A lone aspartate ends the target chain, pairing an acidic side chain with the chain's terminus. It lies in a site built from loops, strands and helices on a predicted DNA-binding protein of the UPF0251 family from Desulfuromusa. The binder is an antibody Fv.

Target: MSPRPRKPRKCCPSRRPADHMFKPAGTPVSKLQVVELEADELEALSLCDRDAMTQAEAGEQMEVSRGTVQRLVTSGRKKIIEALLSGHVLVIKPHD

Starting design: VH: EVKLQESGPSLVKPSQTLSLTCSVTGDSLDSSYWSWIRQFPGNRLEYMGFVYYNGSTKYNPSLKSRISITRDTSKNQYYLDLNSVTTEDTAVYYCANSSLDYWGQGTTVTVSS VL: DIELTQSPATLSVTPGNSVSISCRASQSLARSEDLDVLFWYQQKSHESPRLLIKYALFLVSGIPSRFSGSGSGTDFTLSINSVETEDLAVYFCQQAKQSPKTFGGGTKLEIK

Predicted starting complex, target first:
């Protein structure tokens, strides 16, 4: 085994959202709860649900396992649906 | 729910390497990123850095030459190594998740001769 | 680095009264309109910090409704309406707009 079994990866996912906050129209901010979508969740959803990659293909591009992509997609989908159905603010978490 | 637990020595001599472990349950290190923060005497908090799900890291520039954060996903643990410590590194050390809403209980590390 | 300045450093209050804690940032924390990347924490003695408010305005589930956050840009406020004895703690603001993440110096709330 080499000292590094994988090549170094970029620190941050590359997808950029159109905005960092999506909220129900007409509801006062003080009455809203926040659902935070992580940058890696957005990346996985973009590859699988927008670009129609399999989870294995997305895993190759993200340099993570297919199982990791599955967890990210499952979590991201749940967060988006929860925000839509419960009227929460969806915040795309700032990437550091 | 997510739980984090710090462990490691409470006393380290100057010029040595401080090494700590964070054990995580209720979530996987294969997603998001995982942080180390410290709190000095007098309450000041300093964000030290993090390790990403893919193993890459980002460090506070004030520590960049001395700090290393690594992980072992098979044990669901991540680690802090801080080299060449001085008494100014005496602090309570915390591990935390990416949103900083789950913190460990903290472990006090004293650097003294 | 973005510097966060909290005031006052120490605050004494009688239970039932209301208080406000200020956090001023050296530069704007706005990520987009209406989204300021500022967080508030409570830390009781011998405990780790507890998140109270996300993105300046949003109360975390399970935190009492007497806590609220306000402000935008560079000026932010944590308000505690009708302070209770259990609110004795140090309060911190924290920004995640720009790396490295930074914390305010803290405000100690004392109960008379």

All structures and binding changes here come from computation, and none is measured. Numbering runs sequentially along each chain, and binder residues are marked heavy or light. Each design is compared with the reference, the best so far, beginning with the starting design.

## Design 1: light F58Y

Problem: In the model, does the light F58Y variant still hold onto the target as well as before?

Solution: Yes, and even better. In CDR-L2, both rings rest against the hydrophobic patch of target V29, L32, V34 and V89. Elsewhere, light D34 gains a salt bridge to target K23 and heavy S99 a hydrogen bond to target E36, while light K101 loses its bridge to target D96. The added hydroxyl has no evident partner, so the benefit may be indirect. This design becomes the reference.

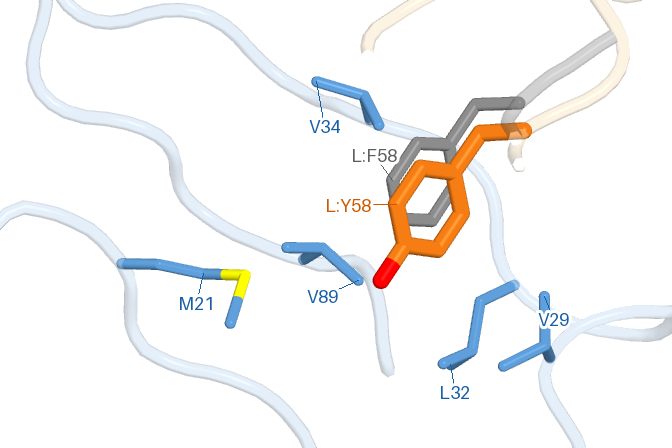
Light F58Y near target V29, L32, V34 and V89, with the old side chain gray, the new one orange and target residues blue. Dashes in these pictures mark polar contacts in a single prediction; the text goes by what most predictions agree on, which may be fewer bonds.

## Design 2: heavy Y52W

Problem: Claim: the heavy Y52W variant is a better predicted binder than the reference. Agree or disagree?

Solution: Disagree; it's about equal. This CDR-H2 tyrosine only grazes target A39 and D40, and tryptophan only grazes target H95. One loosely engaged ring seems to replace another.

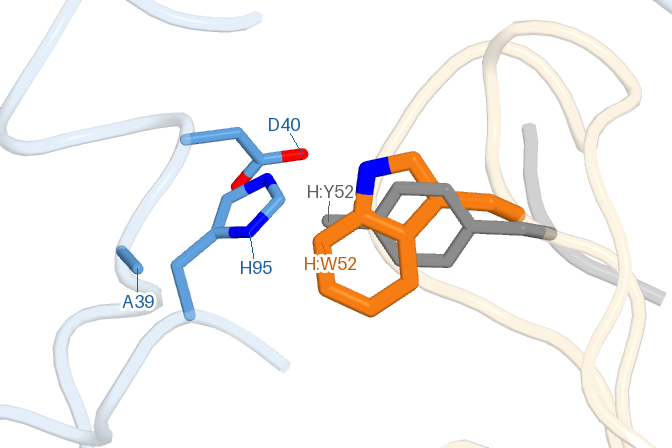
Heavy Y52W with target A39, D40 and H95.

## Design 3: light Y55I

Problem: How's predicted binding affected by light Y55I?

Solution: Very negatively. The CDR-L2 tyrosine lies against target V34, E36 and V91 and hydrogen-bonds to E36. With isoleucine, the model cannot place the binder reliably. A ring for the valines and a hydroxyl for the glutamate probably make tyrosine hard to replace.

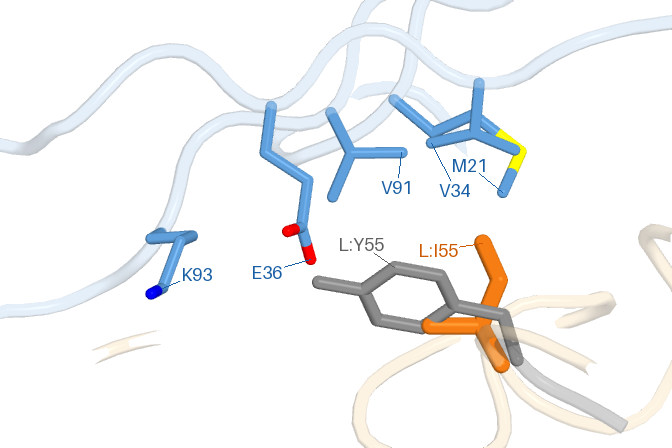
Light Y55I with target V34, E36 and V91.

## Design 4: light L57S

Problem: Is the light L57S variant expected to hold on as well as the reference?

Solution: Yes, just as well. Leucine and serine both merely brush target V29, so this CDR-L2 position appears to contribute little packing.

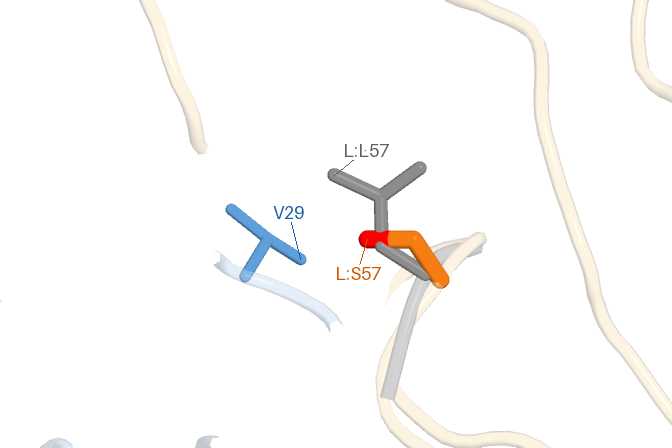
Light L57S beside target V29.

## Design 5: light S32I

Problem: Claim: light S32I makes a better binder in the model. Agree or disagree?

Solution: Disagree; it is predicted to bind far worse. This CDR-L1 serine makes only faint contact with target D19 and H20, yet the variant has no dependable placement. Such light contact does not explain the loss, though a branched, oily side chain may crowd this polar spot or distort the loop.

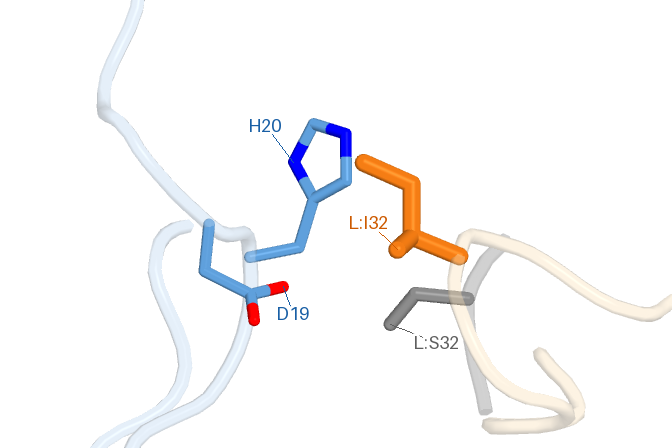
Light S32I laid onto the earlier design's pose, near target D19 and H20.

## Design 6: heavy Y53V

Problem: How's modelled binding affected by heavy Y53V?

Solution: Positively. The CDR-H2 tyrosine presses on target D40 and V64, whereas valine just skims target V64, T68 and R71. Heavy Y52 now hydrogen-bonds to D40 and packs against V64, and heavy S32 shifts its hydrogen bond from target E38 to D40. Removing the ring plausibly lets these neighbours settle in. This design is the new reference.

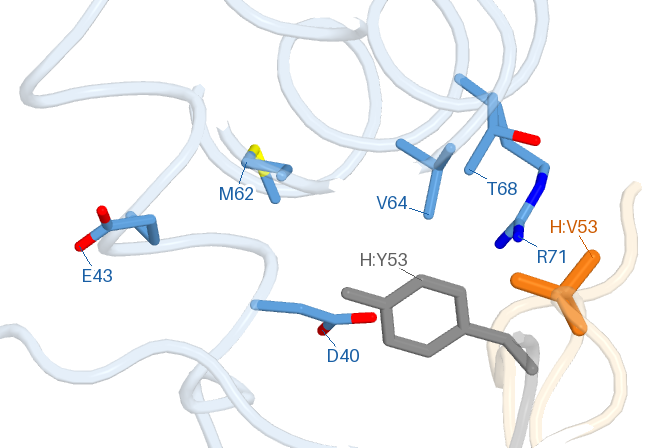
Heavy Y53V with target D40, V64, T68 and R71.

## Design 7: heavy S99W

Problem: Does the heavy S99W variant keep the reference's predicted hold on the target?

Solution: No, it holds on less well. The CDR-H3 serine hydrogen-bonds to target E36 and K93. Tryptophan instead bonds to target E38 and leans on K93 and P94, while heavy S98 loses its bond to K93 and light R31 its bond to the target I92 backbone. Bulk seems to disturb this polar network.

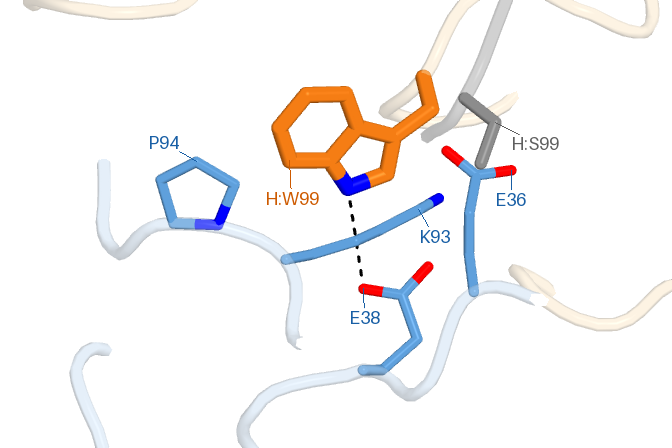
Heavy S99W among target E36, E38, K93 and P94.

## Design 8: heavy D30F

Problem: Claim: the heavy D30F variant is computed to bind better than the reference. Agree or disagree?

Solution: Disagree; it's about equal. In the reference, this CDR-H1 aspartate hardly reaches target R71 and S75, and phenylalanine finds no lasting contact. Heavy S98 loses its bond to target K93 without evident cost.

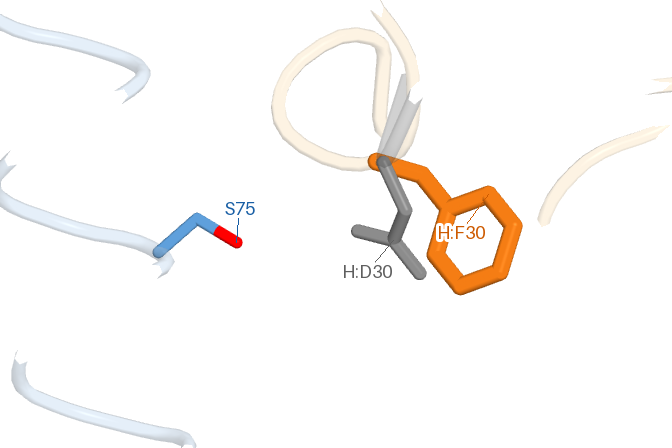
Heavy D30F near target S75.

## Design 9: light Y58W

Problem: How's predicted binding affected by light Y58W?

Solution: Negatively. Tryptophan keeps the packing on target V29, V34 and V89 and adds hydrogen bonds to the target backbone at V29 and L32. However, light L35 leaves target M21, and heavy S98 and S99 lose their bonds to target K93 and E36. The larger ring may fit locally only by shifting the rest of the interface.

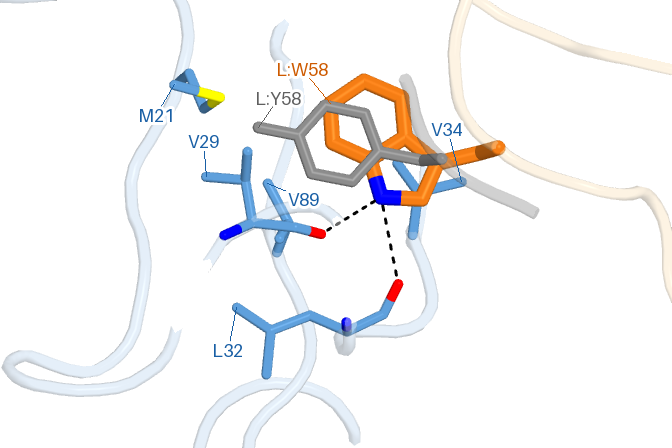
Light Y58W with target M21, V29, L32, V34 and V89.

## Design 10: heavy F50Y

Problem: In the model, does the heavy F50Y variant hold on as well as before?

Solution: Yes, just as well. Either ring at this CDR-H2 position sits against target D96, the terminal aspartate. The hydroxyl adds no bond, and the link from heavy S98 to target K93 again drops out.

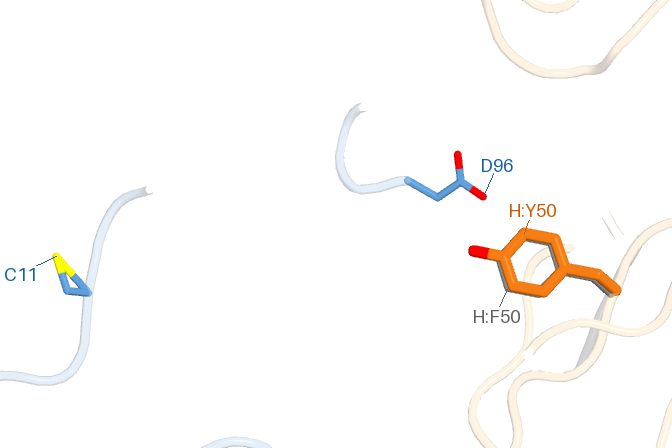
Heavy F50Y with target C11 and D96.

## Design 11: heavy Y52V

Problem: Claim: the heavy Y52V variant is a better predicted binder than the reference. Agree or disagree?

Solution: Disagree; it binds worse in the model. Tyrosine here hydrogen-bonds to target D40 and packs against D40 and V64. Valine, apparently too short, keeps no stable contact, and heavy S32 also lets go of D40. A new bond from heavy D30 to target T68 does not compensate.

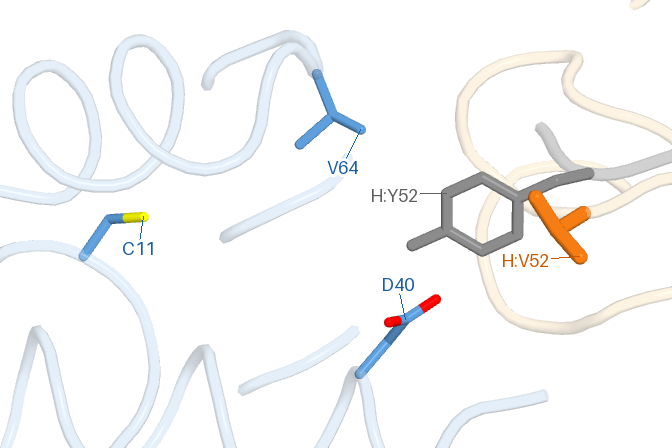
Heavy Y52V with target C11, D40 and V64.

## Design 12: heavy S98N

Problem: How's computed binding affected by heavy S98N?

Solution: It isn't, really. The CDR-H3 serine hydrogen-bonds to target K93, and asparagine bonds to target E38 instead, which looks like an even trade.

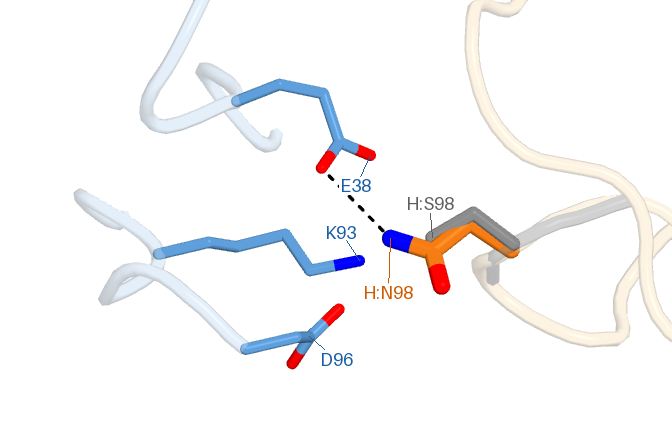
Heavy S98N with target E38, K93 and D96.

## Design 13: heavy Y52R

Problem: Is the heavy Y52R variant expected to hold on as well as the reference?

Solution: Yes, and even better. Arginine gives up tyrosine's contacts with target D40 and V64 and hydrogen-bonds to the backbone of target D96. Heavy D30 gains bonds to target T68 and heavy S28 meets target R71, although heavy S32 and light R31 lose contacts. A long, positive side chain probably suits these acidic surroundings. This design takes over as the reference.

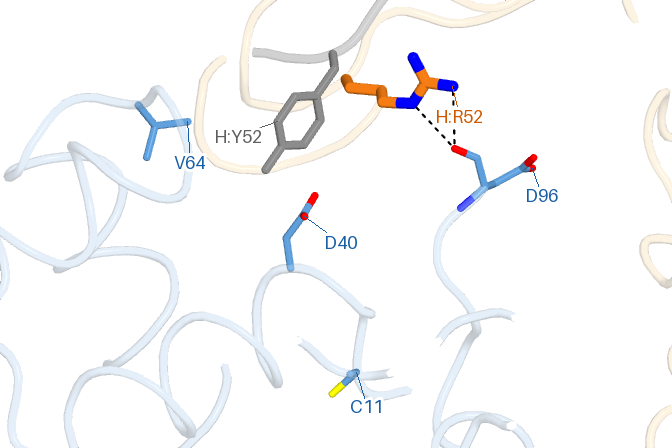
Heavy Y52R with target D40, V64 and D96.

## Design 14: heavy R52D

Problem: Claim: heavy R52D makes a better binder in the model. Agree or disagree?

Solution: Disagree; it is predicted to bind worse. Aspartate loses the backbone bond to target D96 and puts a negative charge near target D40. The salt bridge from heavy K58 to D96 also breaks. Short reach and charge repulsion are the likely causes.

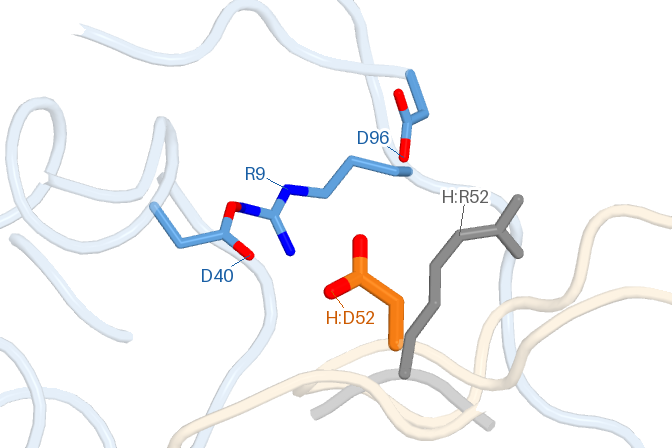
Heavy R52D with target R9, D40 and D96.

## Design 15: heavy S31A

Problem: How's predicted binding affected by heavy S31A?

Solution: Hardly at all. The CDR-H1 serine rests on target R71 and alanine on neighbouring L72, while heavy D30 loses its backbone bond to target T68. Either small side chain seems to fit against this helix.

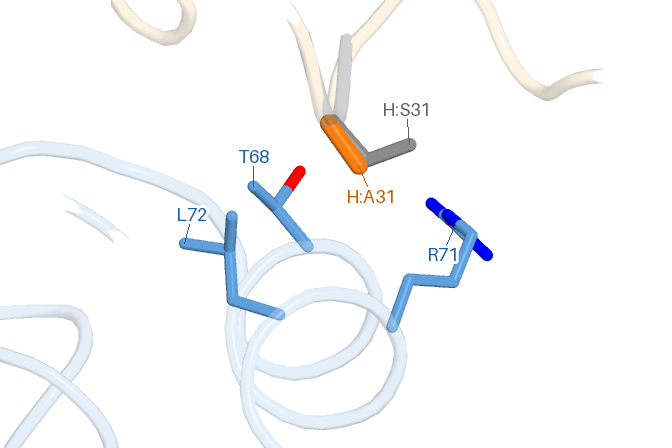
Heavy S31A with target T68, R71 and L72.

## Design 16: light A96S

Problem: Does the light A96S variant keep the reference's modelled hold on the target?

Solution: Yes, it holds just as well. Neither residue at this CDR-L3 position makes persistent contact with the target, so the hydroxyl presumably has little to offer.

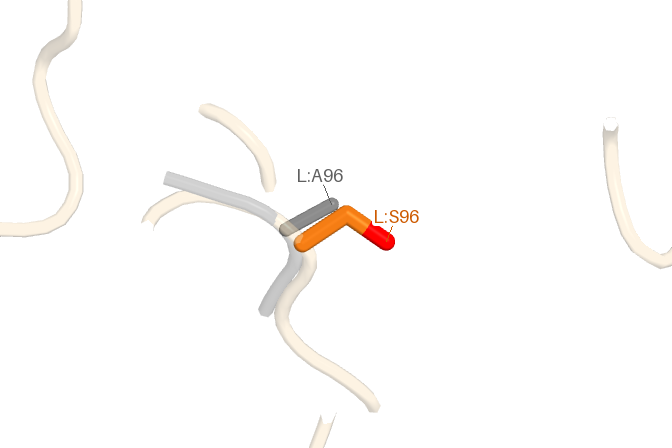
Light A96S, with no target residue close enough to be drawn.

## Design 17: heavy S99N

Problem: Claim: the heavy S99N variant is computed to bind better than the reference. Agree or disagree?

Solution: Disagree; it's about equal. Asparagine keeps serine's hydrogen bond to target E36, packs against it and also bonds to target K93. Unlike tryptophan, a modest polar residue appears to fit, though its extra contacts bring no clear gain.

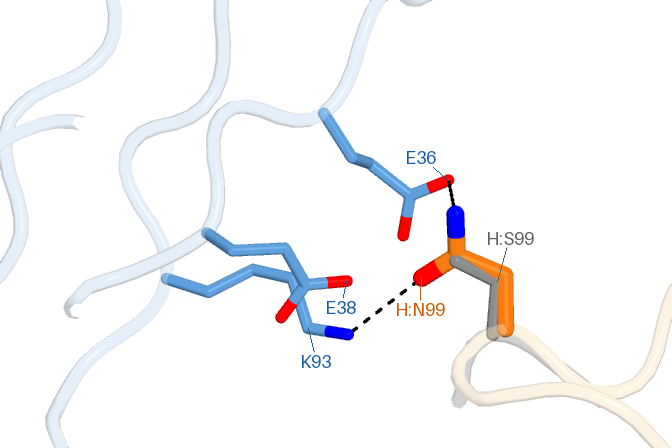
Heavy S99N with target E36, E38 and K93.

## What the predictions favor

The best design overall is design 13, which carries light F58Y with heavy Y52R/Y53V and is predicted to bind far better than the start, with a confidently modelled interface.

Final design: VH: EVKLQESGPSLVKPSQTLSLTCSVTGDSLDSSYWSWIRQFPGNRLEYMGFVRVNGSTKYNPSLKSRISITRDTSKNQYYLDLNSVTTEDTAVYYCANSSLDYWGQGTTVTVSS VL: DIELTQSPATLSVTPGNSVSISCRASQSLARSEDLDVLFWYQQKSHESPRLLIKYALYLVSGIPSRFSGSGSGTDFTLSINSVETEDLAVYFCQQAKQSPKTFGGGTKLEIK

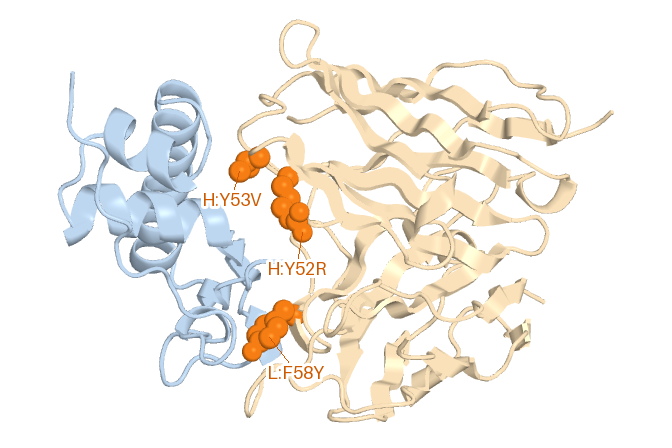
The whole final complex, with the target pale blue, the binder pale orange and side chains that differ from the start as orange spheres.

The predictions favor tyrosines on the target's hydrophobic face: light Y58 over target V29, L32, V34 and V89, and light Y55 over target V34 and V91, bonding to E36. Target acids are met by positive partners, with heavy R52, heavy K58 and light K101 around D96, light K54 at E36 and light R31 at D19. Compact polar residues at heavy 98 and 99 suit target E36, E38 and K93. Valine at heavy 53 does better than tyrosine beside target D40, and heavy D30 engages target T68 and R71, although it proves replaceable in an earlier reference.

The predictions argue against tryptophan at light 58 or heavy 99, isoleucine at light 32 or 55, and a short or acidic side chain at heavy 52. Extra local contacts do not guarantee a predicted gain, so each edit is best judged across the whole interface.